Designing a minibinder against a Puccinia glutaredoxin domain-containing protein

The target is a glutaredoxin domain-containing protein from Puccinia: MLSIFRMMRSFTNCSLLKMSTNTNVPSINELNKIQSSIDSLISSNKVMIFSKSYCPYCERSKRFLSDKLDTIQNKEIKIKSLELDLEPNGTIIQNLLSKRLNKEKISVPQIFINSQHIGGCDDLLAKEQKGELDQLL

The starting design is a helical minibinder of 89 residues: DSSELQLKFDTLDYQLNQEEADIKEILKYVVELIEKFQDDEQFKKKDKELAEKFEEIIKKGGPGTLKKLRELFKEVLRVMRSINKEKNQ

The predicted pose of the binder on its target:
Amino acid sequence: MLSIFRMMRSFTNCSLLKMSTNTNVPSINELNKIQSSIDSLISSNKVMIFSKSYCPYCERSKRFLSDKLDTIQNKEIKIKSLELDLEPNGTIIQNLLSKRLNKEKISVPQIFINSQHIGGCDDLLAKEQKGELDQLL
Amino acid sequence: DSSELQLKFDTLDYQLNQEEADIKEILKYVVELIEKFQDDEQFKKKDKELAEKFEEIIKKGGPGTLKKLRELFKEVLRVMRSINKEKNQ
């Protein structure tokens, strides 16, 4: 048994750790629930866009994808977007996304297709230029 | 498995960067994560050093104890991330 594990576990039962809780910080359980909903959004939607309602690149990405889907006449694919600026947990979601993407900070949009991270608006348009987007859709 | 552990590291990282987060909740979570490394040879190499740091912080006590604990937990997280990253190579 690791010494640090034994020592820390013993200390978790110590009343000396009685501290005031701050309700402004989400609990670990709440964070894990938010992580699960991010997973669900990415896995349940063929196209998922993490967005902000005021962002021109987000609007451009949504319009481009909508036009692309009309062009290939695939009515079964729906674009799901989440407007982080309008979500109660939007800042937390953006922070957790940055960690998932192994980045200190991320911008919007963040686009996922078939659960694959495409990137932002420029990355989406680059996929189109390379002729790689149609096979994802 | 590996992606599930990575998400748990991200949750811990989030909490560790919140100045007002509940240190007791964090400690319990760190203990849970370290348990997964009980048989890891690379973690065993760090065990004595980390345990001595934890003991020193607790033994000294006083002002700044919570801040020092948070910094130690960040170091523990870095060790676990490093080991997990190496396993994926």

The site has two main parts. Near the target's N-terminus, its hydrophobic I4, F5, M7, M8 and F11 meet binder helices 2 and 3. Binder helix 1 lies against a more mixed surface, where target I28, L31 and L96 sit alongside the polar N32 and positively charged K99.

All structures and outcomes here are computed predictions, with no experiment to confirm them. Each step makes one or two substitutions in the baseline, the best design so far, and only improvements are carried forward. Residues belong to the binder unless marked as the target's.

Step 1. D22N/D47P is predicted to be severely damaging. D22, in a loop, touches target T21, while D47 in helix 3 hydrogen-bonds to the backbone of target S3 and I4. Proline cannot supply those bonds and may distort the helix. That could explain why the variant has no reliable placement, though D22N may contribute.

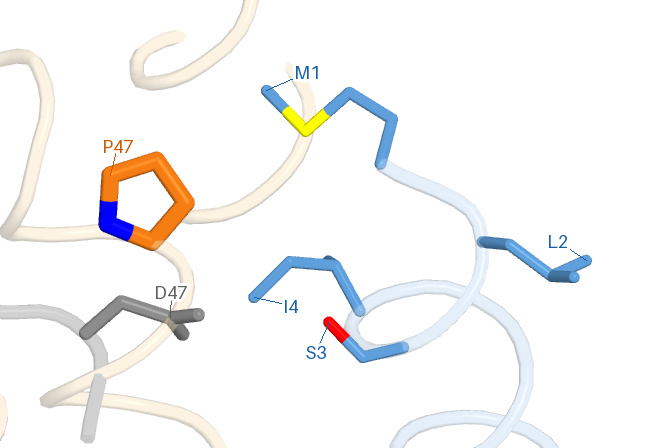
D47P beside target M1, L2, S3 and I4, with the old side chain in gray, the new in orange and target residues in blue. Each close-up shows one of several predicted models, with close polar atoms joined by dashes; the text counts only contacts that most of the models share.

Step 2. With D13M/K24Y, the design is far less likely to bind, by the model. D13 in helix 1 forms a salt bridge with target K99, and K24 in helix 2 rests on target L17. The new binding position is uncertain, but one likely cost is that neutral methionine cannot pair with the lysine's charge.

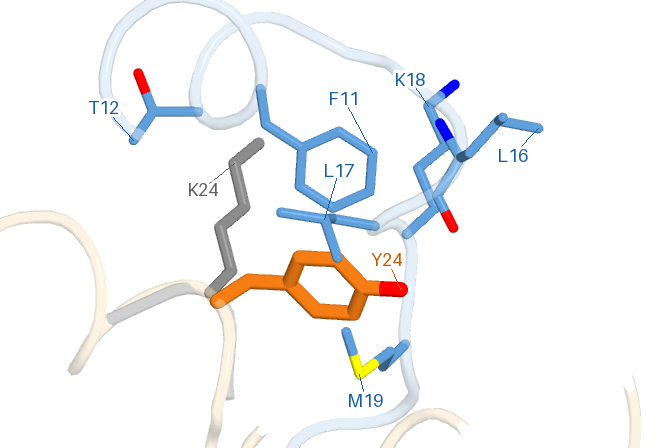
K24Y, overlaid on the baseline pose, near target F11, T12, L16 and L17.

Step 3. V31I/Q38V is predicted to be advantageous and becomes the baseline. In helix 2, I31 keeps valine's contacts with target F5, M8 and R9, and its extra carbon may fill that space better. In the loop, V38 still touches target L2 and F5 but gives up M1 and a backbone hydrogen bond to L2. Nearby, I34 shifts from target I4 to M8, and K28 leaves target T12. Both substitutions add hydrophobic character against a greasy surface, and either could supply the gain.

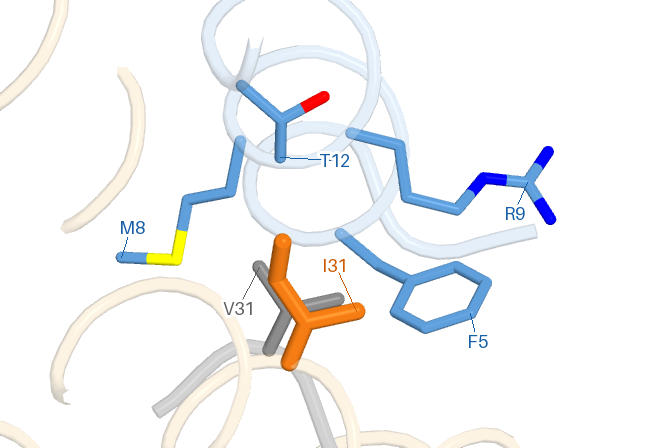
V31I among target F5, M8, R9 and T12.

Step 4. Y14R/A51M makes binding much less likely, by the model, and no convincing complex emerges. Y14 in helix 1 spreads across target L31, N95, L96 and K99, so arginine would remove a ring and put like charges together. A51 in helix 3 fits against target S3, I4 and M7, where methionine may be too large.

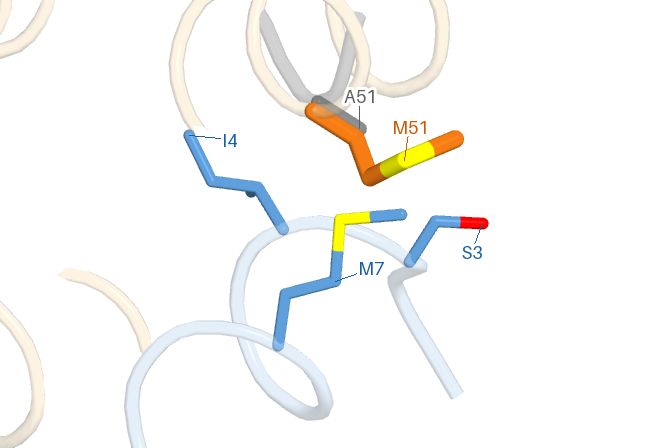
A51M, overlaid on the baseline pose, with target S3, I4 and M7.

Step 5. Y29V/E35Y is predicted to be highly damaging. Both positions lie in helix 2, where Y29 touches target I28 and hydrogen-bonds to target N32, and E35 leans on target F5. Valine probably cannot match tyrosine's reach, but the variant's placement is too uncertain to show what either new residue does.

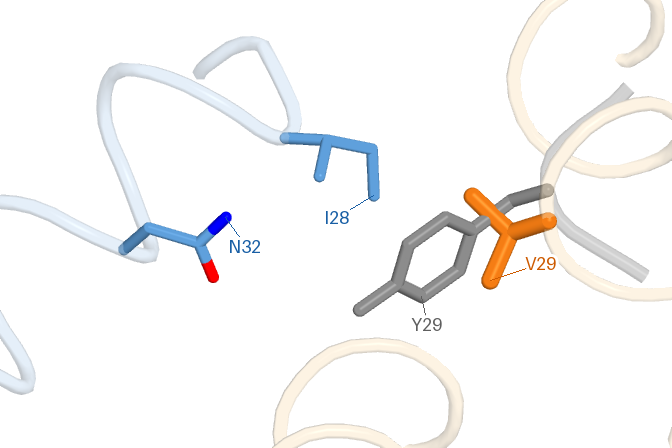
Y29V next to target I28 and N32.

Step 6. The E35N/F43Y variant is less likely to bind, by the model. N35 stays on target F5, but in helix 3, F43's contact with target L2 gives way to Y43 grazing target I4. V38 and D47 also lose target L2, and D47 drops its bond to the backbone of target S3. The added hydroxyl may unsettle this corner, although the shorter N35 could share the blame.

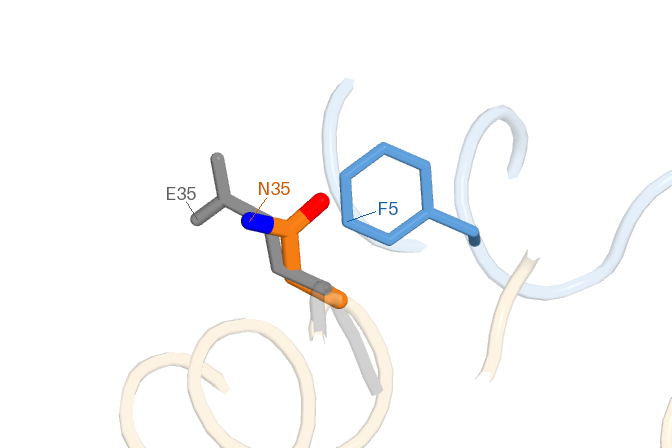
E35N beside target F5.

Step 7. For T11Y/A21D, the predicted effect is very damaging, with no dependable pose. T11 in helix 1 sits against target I28 and L31 and hydrogen-bonds to target N32, while the loop residue A21 only brushes target T21 and V25. Tyrosine may crowd the first spot, or a charge may be unwelcome at the second.

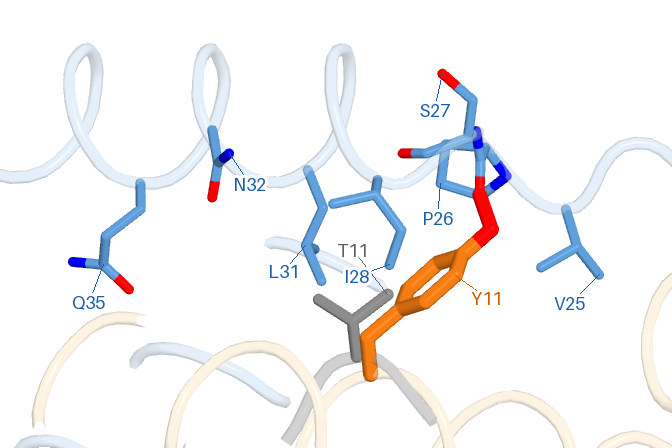
T11Y with target residues including I28, L31, N32 and Q35.

Step 8. F37D/F54H leaves the design less likely to bind, by the model, and changes its pose. F54 in helix 3 covers target M7, M8 and F11, whereas H54 keeps only M7 and hydrogen-bonds to target S10. In helix 2, D37 loses F37's faint contact with target L2. One new polar bond seems not to repay the loss of two hydrophobic rings.

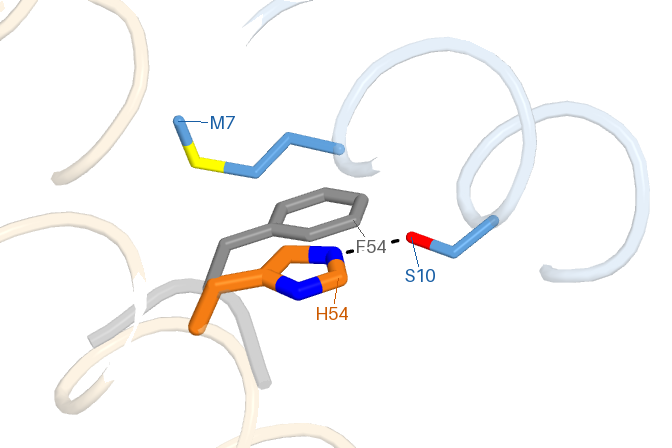
F54H near target M7 and S10, with the old binder overlaid on the new pose.

Step 9. A51S/F54S is predicted to be damaging. S51 stays on target S3 but trades alanine's packing against target I4 and M7 for a hydrogen bond to the I4 backbone. S54 retains target M7 and F11 but loses M8. Elsewhere, F43 picks up target I4 and L72 picks up target M8. As in step 8, the result suggests that this face of helix 3 prefers nonpolar side chains.

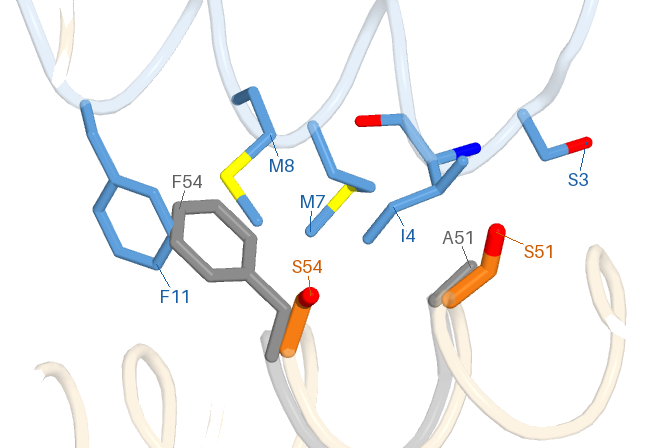
A51S/F54S facing target S3, I4, M7, M8 and F11.

Step 10. D13W/I26L is far less likely to bind, by the model, which cannot settle on a complex. I26 in helix 2 has only a glancing contact with target I28, while D13 supplies the salt bridge to target K99. Tryptophan, like methionine earlier, removes that charge, a plausible common cause even though neither is tested alone.

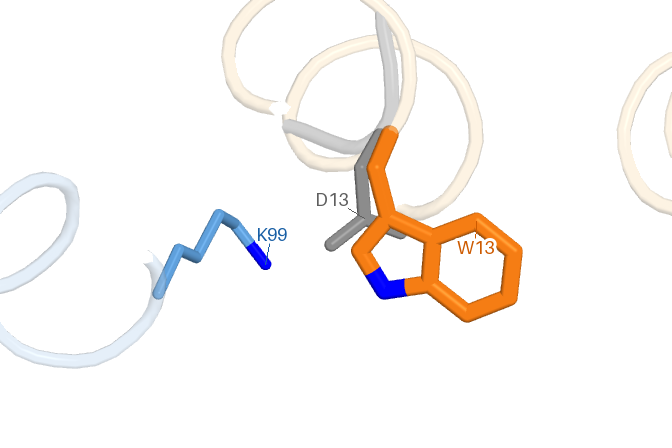
D13W, overlaid on the baseline pose, beside target K99.

Step 11. The pair E35A/F73Y is predicted to be strongly damaging. In the baseline, E35 meets target F5, and F73 in helix 4 meets target M8. Alanine offers less surface, and tyrosine may bury a hydroxyl among nonpolar groups. Without a trustworthy pose, both explanations stay tentative.

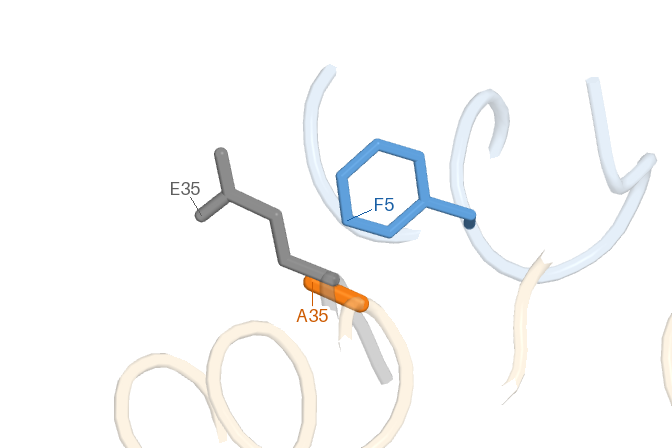
E35A next to target F5.

Step 12. With E25R/L66I, binding is much less likely, by the model, and the binder has no clear position. E25 in helix 2 lies on target S27 and I28 and hydrogen-bonds to the I28 backbone. Arginine reverses the charge and cannot accept such a bond. In helix 4, isoleucine's different branching may also disturb L66's fit with target L16 and M19.

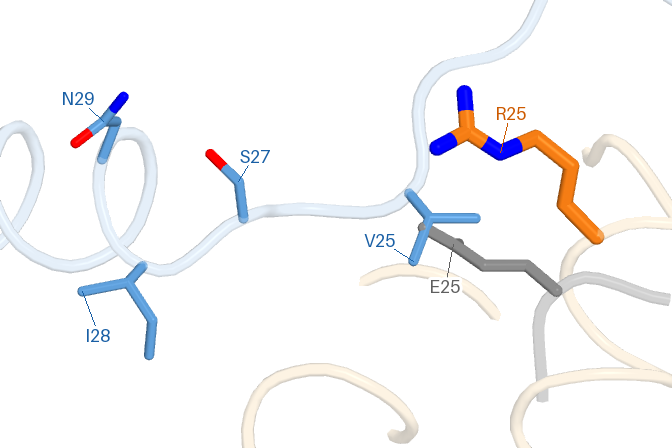
E25R near target V25, S27, I28 and N29.

Step 13. D47R/L69M is predicted to be severely damaging and yields no credible docking. L69 in helix 4 only skims target F11, whereas D47 bonds to the backbone of target S3 and I4. Aspartate suits the exposed amides at the start of that target helix, and neither arginine nor the earlier proline is likely to replace it.

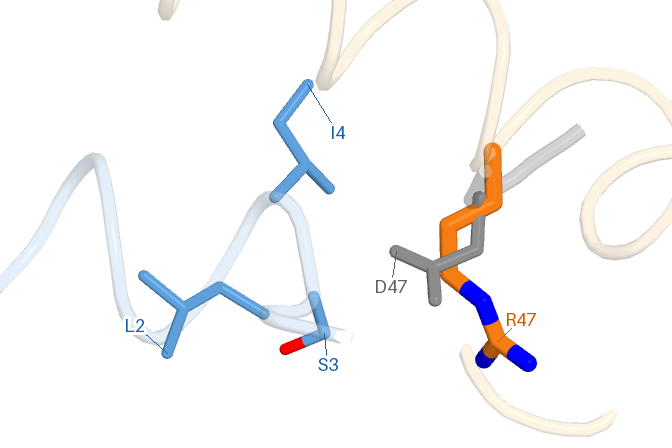
D47R beside target L2, S3 and I4.

Step 14. K85R is predicted to be tolerated, with essentially no change, so the baseline keeps K85. Neither side chain makes a lasting target contact from this spot in helix 4, and the positive charge is preserved.

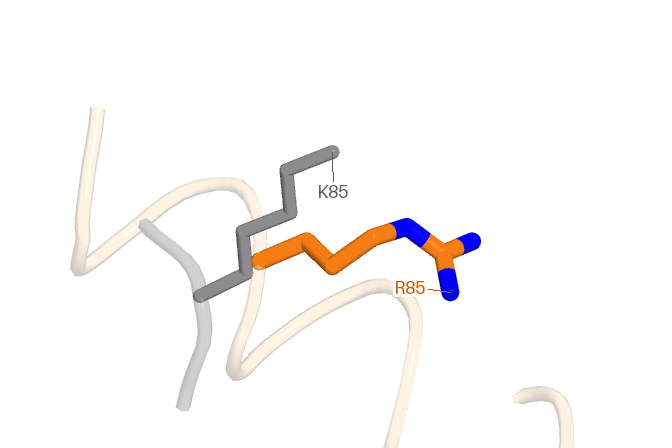
K85R, with no target residue close enough to draw.

Step 15. T11I makes the design more likely to bind, by the model, and joins the baseline. I11 gives up threonine's hydrogen bond to target N32, keeps target I28 and L31, and adds packing against target N32 and Q35. This lone substitution earns the credit itself. Compact hydrophobic packing seems to outweigh the bond, while the tyrosine of step 7 may have been too bulky.

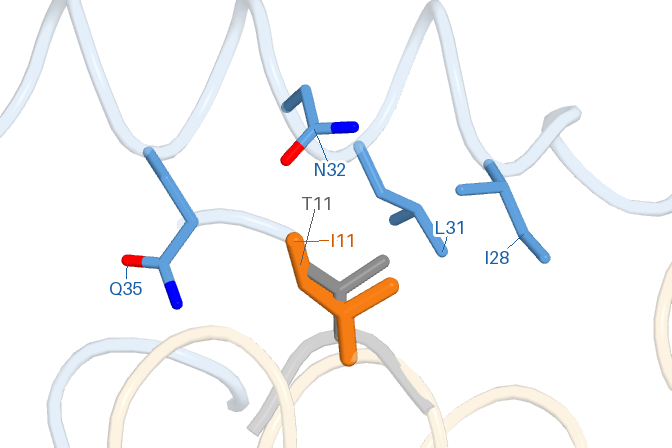
T11I among target I28, L31, N32 and Q35.

Step 16. Q6K/P63G is predicted to be advantageous, and both substitutions are kept. Q6 in helix 1 has no regular target partner, but the longer K6 hydrogen-bonds to target N102 and the backbone of target K99. Loop position 63 has no consistent target contact before or after. The new bonds are the visible explanation, though glycine's flexibility could also help.

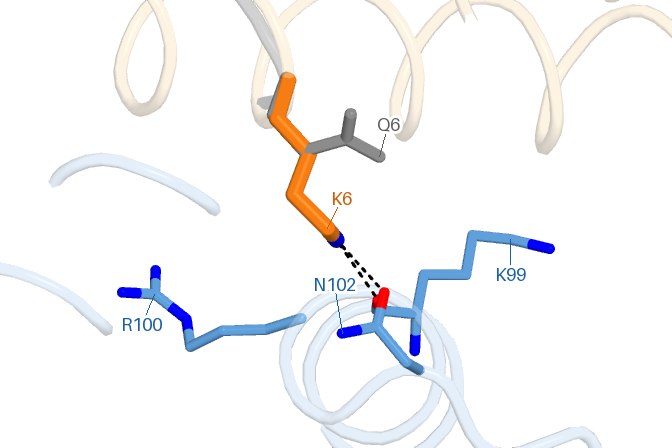
Q6K near target K99, R100 and N102.

The best design carries Q6K/T11I/V31I/Q38V/P63G. It has a confidently predicted interface and is far more likely to bind than the start, by the model: DSSELKLKFDILDYQLNQEEADIKEILKYVIELIEKFVDDEQFKKKDKELAEKFEEIIKKGGGGTLKKLRELFKEVLRVMRSINKEKNQ

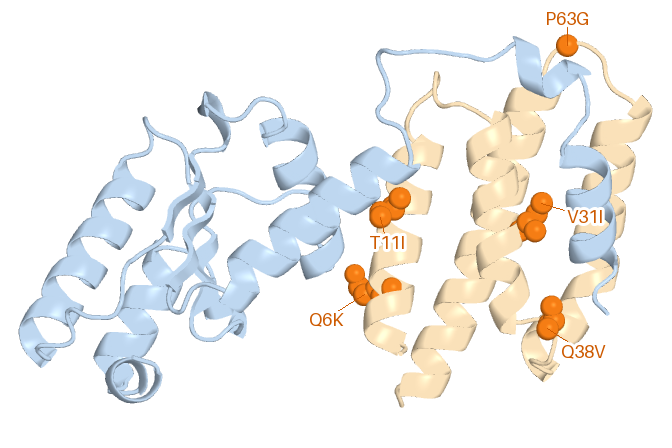
The final complex, with the target in pale blue, the binder in pale orange and side chains that differ from the start as orange spheres.

Against the target's N-terminal helix, the predictions favor a nonpolar face: branched side chains at binder positions 31, 34 and 38, a small alanine at 51 and phenylalanine at 43, 54 and 73. On helix 1, they favor isoleucine at 11 against target I28 and L31, tyrosine at 14, and a lysine at 6 that reaches target N102. They also favor keeping three acids: D13 for target K99, E25 for the backbone of target I28, and D47 for the backbone of target S3 and I4.

The predictions disfavor removing those acids, making 51 or 54 polar, adding hydroxyls at 43 or 73, replacing Y14, Y29 or E35, and putting much larger side chains at 11 or 51. Apart from isoleucine at 11, these preferences rest on paired substitutions or modelled contacts, so each position's own share is an inference.